# Fitting a minibinder to nitrile hydratase subunit beta

How does a small protein grip a surface made mostly of leucine, isoleucine, valine and alanine? Such side chains offer no hydrogen bonds, so a partner must match their shape while accommodating the polar groups nearby. This is the problem posed by our target, a sequence from Rhizobiaceae nitrile hydratase subunit beta.

Target: MNTANLQLEGLIMAVAAISDTLVAKGVVTHQEIAAALGQAERAVDRDNDHELSDSNRAATLFPIRVLLLANEAAQRGKTFTFSDYAELVGKLT

Starting binder: SNREELKALFVELYEQYIRVIEDVMEELREHGGHHHHHAVIEDLMDMRNEAKDIYEDFMETGDPEFLVKFINAVIDFIPLVARVYRELHHH

Folding the sequences together gives this model.
Amino acid sequence: MNTANLQLEGLIMAVAAISDTLVAKGVVTHQEIAAALGQAERAVDRDNDHELSDSNRAATLFPIRVLLLANEAAQRGKTFTFSDYAELVGKLT
Amino acid sequence: SNREELKALFVELYEQYIRVIEDVMEELREHGGHHHHHAVIEDLMDMRNEAKDIYEDFMETGDPEFLVKFINAVIDFIPLVARVYRELHHH
């Protein structure tokens, strides 16, 4: 599972980098990216209330919240590491 | 050009996405057999096929809306995979 977890982290950061590039090229806005991520976040809350523990819910939401923070940082011209975003998500939730 | 740059970005994202999907399916087959995970594996196969269709549509048209559609599909996929990995680690 360690390799699979590293591949998931890579995918999360690839989405962040490419989304920022698409924004820079004028294809989408940061607001549209945030809206898509918010919809995914709400879908997790609705669909899994009856089948997820609090721990599993937090784990399911964690990558979405990392991407939300990465999108906010990109609006300010900043990029951090996955570990930086992960630490901040833990503090804010 | 913008088109060639977008193609390069799409190839990179597509390859990472496919790799994660295939690794998840392999882990599910190894950690309890496909009988217990059959529905999830079928869903992952459907997601892989959808991703391929979106990728081919972009390569045929150059329309950046397909890259946006693909990004949205990856965003929806990530919570599923995170849950699967967590459940497998608890066994």

The 91-residue binder meets the target with its first and third helices. All structures and outcomes here are computed predictions, not measurements. Every swap is in the binder, and each variant is built on and compared with the current lead, the best design so far.

## Helix 1 and the neighborhood of target Leu22 and Lys25

How should Q16F rank against the current lead in predicted binding?

Result: About level, so the starting design stays. Binder Gln16 only grazes target Gly10, Leu11 and Ala14, whereas Phe16 rests against Gln7, Gly10 and Leu11. Binder Ile78 also gains Leu11, but Tyr17 loses it and Arg19 loses Gln7. The ring seems to trade one set of contacts for another.

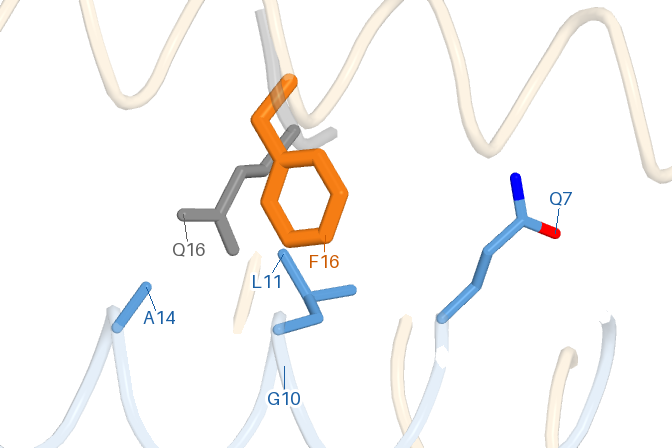
Q16F beside target Gln7, Gly10, Leu11 and Ala14, with the old side chain gray, the new one orange and target residues blue. In every panel, a dashed line is a polar contact in that particular model; only those that persist from model to model count as bonds in the text.

If we make L6W, R19Y and A82I together, do we lose predicted affinity?

Result: Yes, it falls, and the swaps are dropped. In the lead, binder Leu6 brushes target Leu22 and Lys25, Arg19 lies against Gln7, and Ala82 skims Ala59. The variant cannot be placed reliably on the target. Added bulk may be responsible, but no single swap can be blamed.

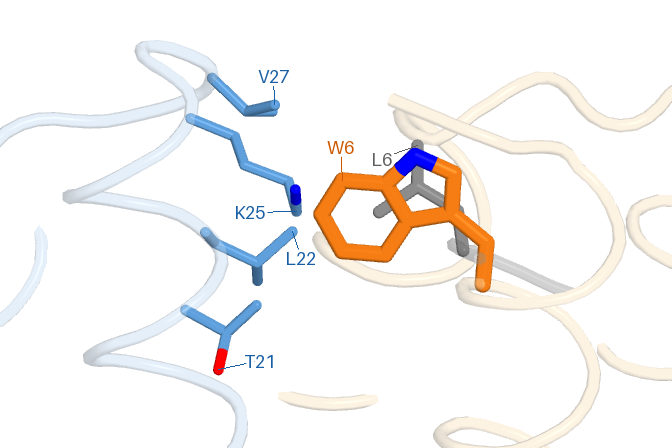
L6W with target Thr21, Leu22, Lys25 and Val27.

What does L67Y do to modelled affinity?

Result: It reduces it, so leucine stays. Binder Leu67 sits against target Leu22, and with tyrosine the binding arrangement becomes uncertain. A large ring tipped with a hydroxyl may fit poorly beside this nonpolar residue.

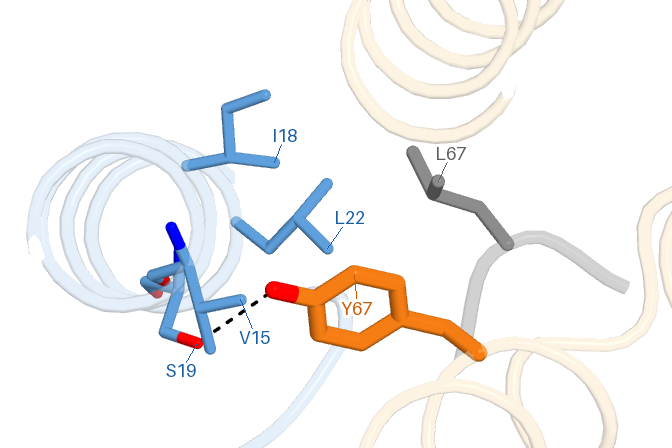
L67Y with target Val15, Ile18, Ser19 and Leu22.

Is the E5Q version predicted to be a better binder than the current lead?

Result: No, a poorer one, and it is set aside. Binder Glu5 forms a salt bridge with target Lys25, while the variant yields no trustworthy complex. Glutamine has nearly the same shape but no charge, which suggests that the charge matters here.

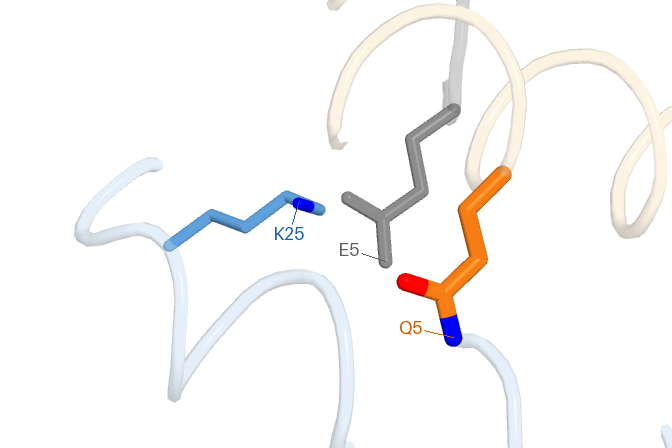
E5Q with target Lys25.

## Helix 3 and the polar edge of the site

If the I78V variant were built, would we expect it to outbind the current lead?

Result: Probably not; it is predicted to fall short and is discarded. Binder Ile78 contacts target Pro63, but no dependable model emerges with valine. One carbon shorter, it may leave this hydrophobic space underfilled.

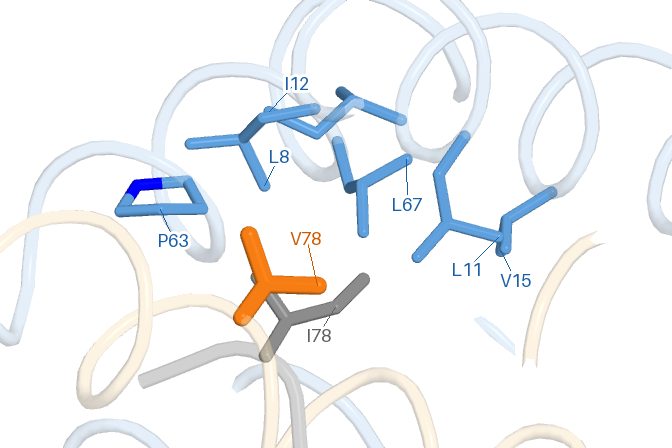
I78V among target Leu8, Leu11, Ile12, Val15, Pro63 and Leu67.

What is the expected affinity change for R86I?

Result: A large increase, making this the current lead. Binder Arg86 leans only on target Asn56, while Ile86 adds Ala59 and Thr60. Both offer methyl groups, which probably suit a compact hydrocarbon better than a long, charged side chain.

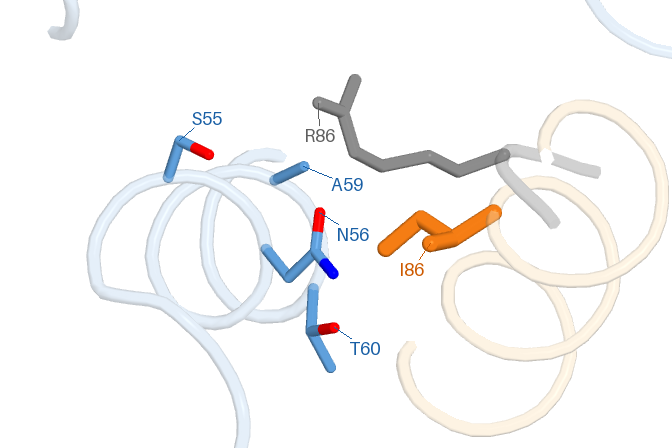
R86I with target Ser55, Asn56, Ala59 and Thr60.

Where does a variant with R19D and D23N rank in predicted binding?

Result: Above the current lead, which it replaces. Binder Arg19 rests on target Gln7, and Asp23 hydrogen-bonds to it. Afterwards Asp19 only skims Gln7, and Asn23 only skims Ala4 and Gln7. These weaker contacts do not explain the gain, and neither swap can be credited alone.

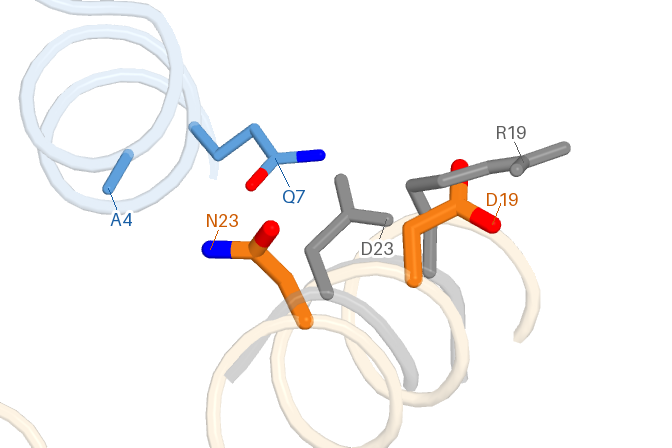
R19D and D23N near target Ala4 and Gln7.

Does V68I cost us predicted affinity?

Result: Yes, so valine is retained. Binder Val68 meets Val28 in a target loop. Ile68 reaches Val27 too, and binder Tyr85 gains target Leu8, but binder Pro64 loses Val27. The extra carbon may displace a well-seated neighbor.

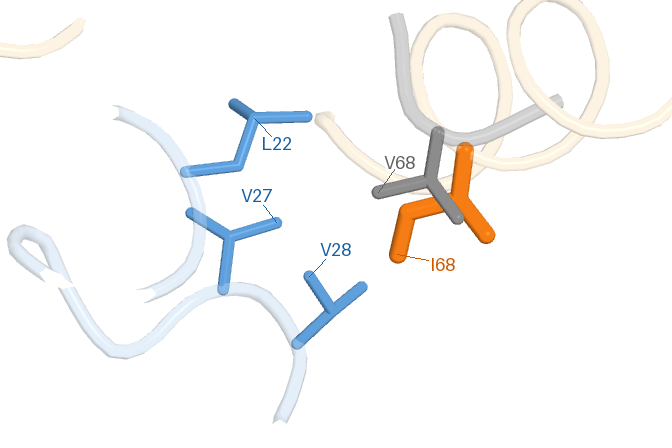
V68I with target Leu22, Val27 and Val28.

What do A82M and I86M together do to modelled affinity?

Result: They leave it about the same, and the lead stands. Binder Ala82 now touches target Thr60, and Met82 extends to Pro63 as well. Met86 keeps the three partners of Ile86, while binder Ile71 gains target Val15. This patch appears to tolerate flexible nonpolar side chains without rewarding them.

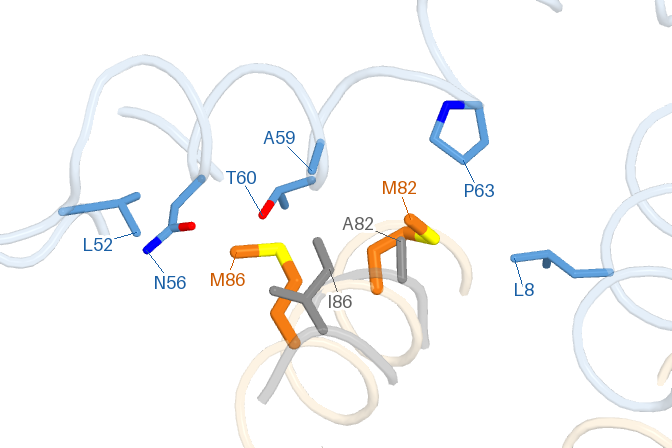
A82M and I86M with target Leu8, Leu52, Asn56, Ala59, Thr60 and Pro63.

## The hydrophobic core and its charged rim

Is a version with L9I, L13I and A82G a better binder, by prediction?

Result: No, a far poorer one, and none of the swaps is kept. Binder Ile9 retains the leucine's contacts with target Ile18 and Thr21, and Ile13 adds Val15 to Ala14 and Ile18. Gly82 loses Thr60. Glycine tends to loosen helices, and isoleucine branches closer to the backbone than leucine, so either change could contribute.

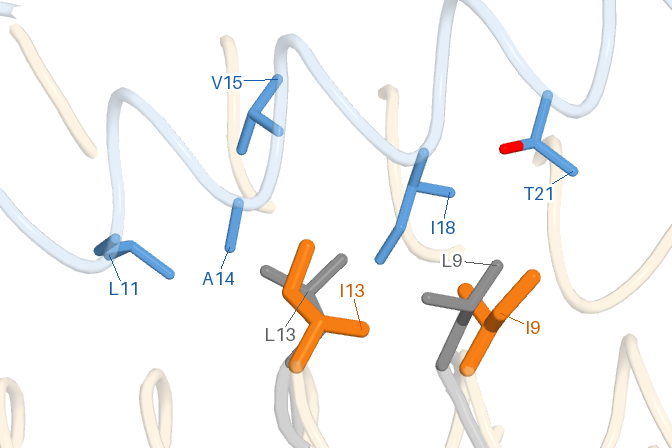
L9I and L13I with target Leu11, Ala14, Val15, Ile18 and Thr21.

If built, would R83V be expected to bind more tightly than the current lead?

Result: Probably not; it is predicted to be weaker, so arginine stays. In the lead, binder Arg83 forms a salt bridge with target Asp47. Val83 instead settles against Thr60, a small nonpolar contact that apparently cannot repay the lost charge pair.

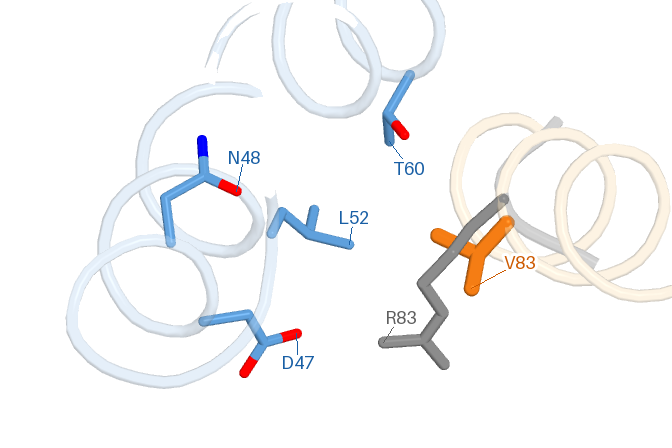
R83V with target Asp47, Asn48, Leu52 and Thr60.

What affinity change is expected for N2T?

Result: None to speak of, and the lead is unchanged. Binder Asn2 lies against target Lys25 and hydrogen-bonds to it, whereas Thr2 hardly reaches it. That bond seems dispensable, perhaps because water can take its place.

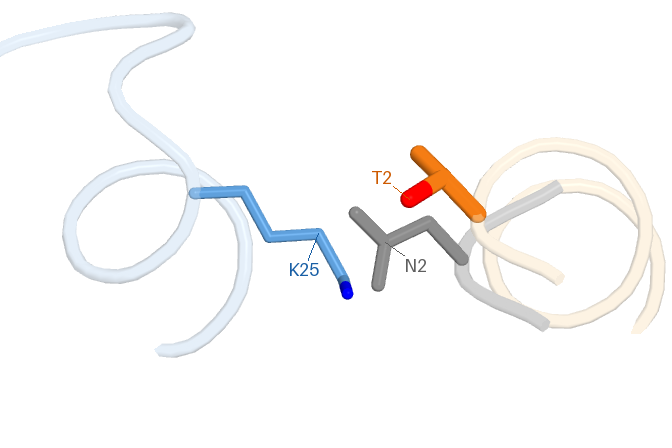
N2T with target Lys25.

How does E5I compare with the current lead in predicted binding?

Result: Far below it, so glutamate stays. Binder Glu5 both lies along target Lys25 and pairs with its charge; Ile5 makes only glancing contact. As with E5Q, removing the negative charge is the likely cost.

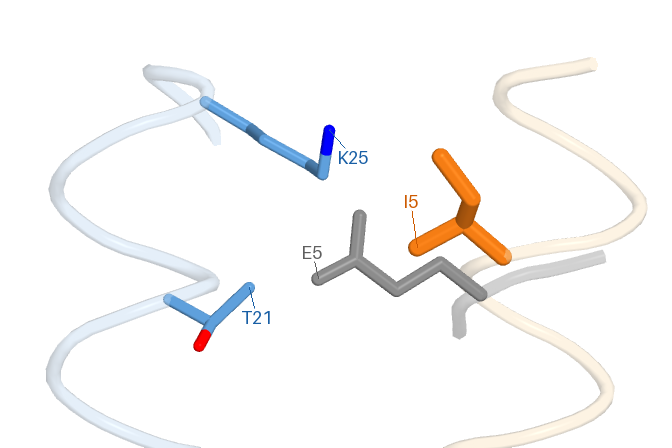
E5I with target Thr21 and Lys25.

## Around target Leu11 and Ile18

If we combine I71M and V74E, do we lose predicted affinity?

Result: Yes, a great deal, and both are dropped. Binder Ile71 contacts target Ile18, and Val74 contacts Leu11 and Val15. The variant has no convincing bound position. Burying glutamate among hydrocarbons is the likelier culprit, though the swaps are not tested separately.

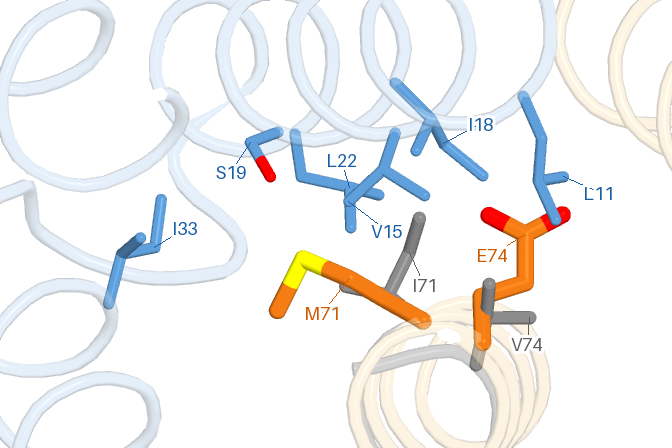
I71M and V74E with target Leu11, Val15, Ile18, Ser19, Leu22 and Ile33.

What does I78L do to modelled affinity?

Result: It raises it, giving a new lead. Binder Ile78 touches target Ile12 and Pro63, and Leu78 adds Leu11. Binder Gln16, Ile71 and Tyr85 also gain target Leu11, Val15 and Leu8, respectively. Taken with I78V, this suggests that the pocket favors bulk farther from the backbone.

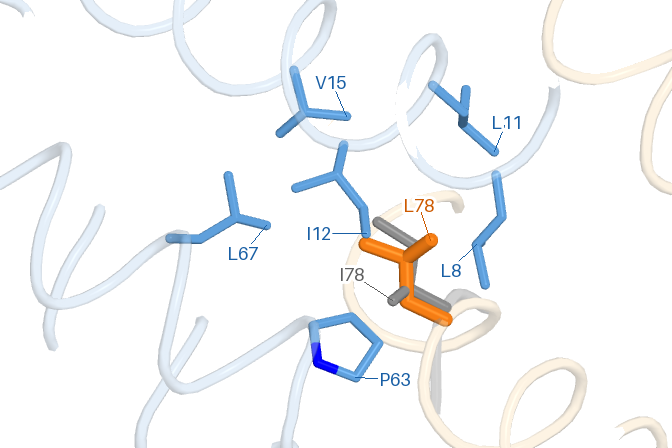
I78L among target Leu8, Leu11, Ile12, Val15, Pro63 and Leu67.

Is the version with N2S, A39L and L67A predicted to be the better binder?

Result: Yes, and all three swaps are carried forward. Binder Ser2 hydrogen-bonds to target Lys25, as Asn2 does, and adds a backbone hydrogen bond. Position 39 makes no lasting target contact with either side chain. Ala67 keeps target Leu22 but gives up Ile18, while binder Leu6 gains both and Phe10 gains Ile18. The smaller residue may let helix 1 settle closer, though no swap is isolated. The gain comes despite losing the Glu5 salt bridge and the contacts of binder Ile71 with target Val15 and binder Val81 with target Leu8.

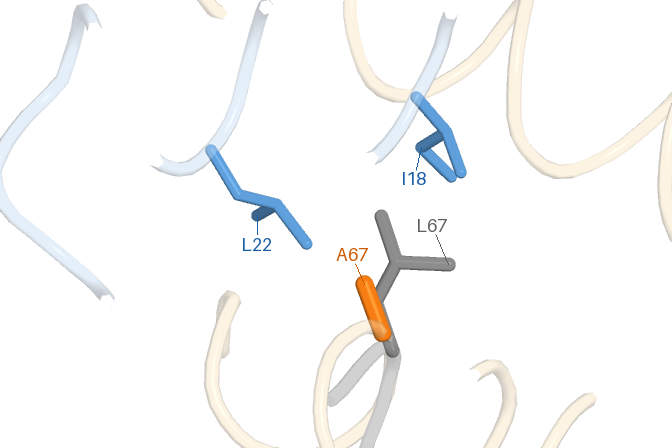
L67A with target Ile18 and Leu22.

## What this target wants

The best design overall carries N2S, R19D, D23N, A39L, L67A, I78L and R86I. It is predicted to bind far better than the starting design, with a confidently modelled interface.

Final binder: SSREELKALFVELYEQYIDVIENVMEELREHGGHHHHHLVIEDLMDMRNEAKDIYEDFMETGDPEFAVKFINAVIDFLPLVARVYIELHHH

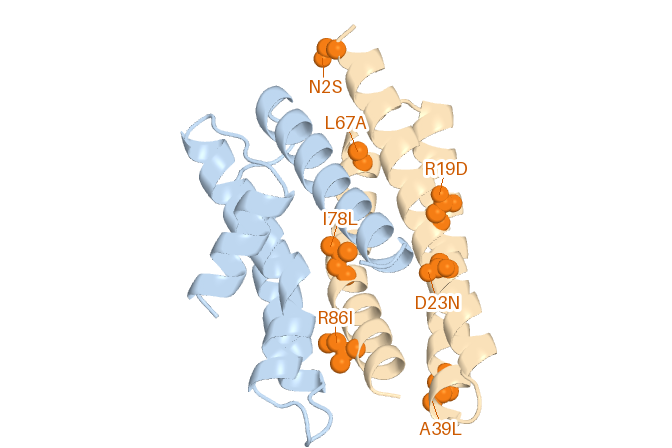
The final complex, with the target pale blue, the binder pale orange and side chains that differ from the start as orange spheres.

The predictions favor a closely fitted nonpolar core. Binder Leu6, Leu9, Phe10, Leu13 and Ile71 surround target Ile18, while Tyr17, Val20, Val74 and Phe77 cover target Leu11. Leucine is the preferred residue tried at binder position 78, and isoleucine at 86 suits target Ala59 and Thr60. Valine is favored at 68, and alanine at 67 is compatible with the best design.

At the rim, the predictions favor keeping binder Glu5 and Arg83, although neither salt bridge appears in the final model. A small polar residue serves at position 2, and the hydrogen bond from binder position 23 to target Gln7 appears unnecessary.

They disfavor tyrosine at binder position 67, valine at 78 and neutral replacements at 5 or 83. Less certainly, since these swaps come in groups, they caution against a charge at 74, glycine at 82 and isoleucine at 9 and 13.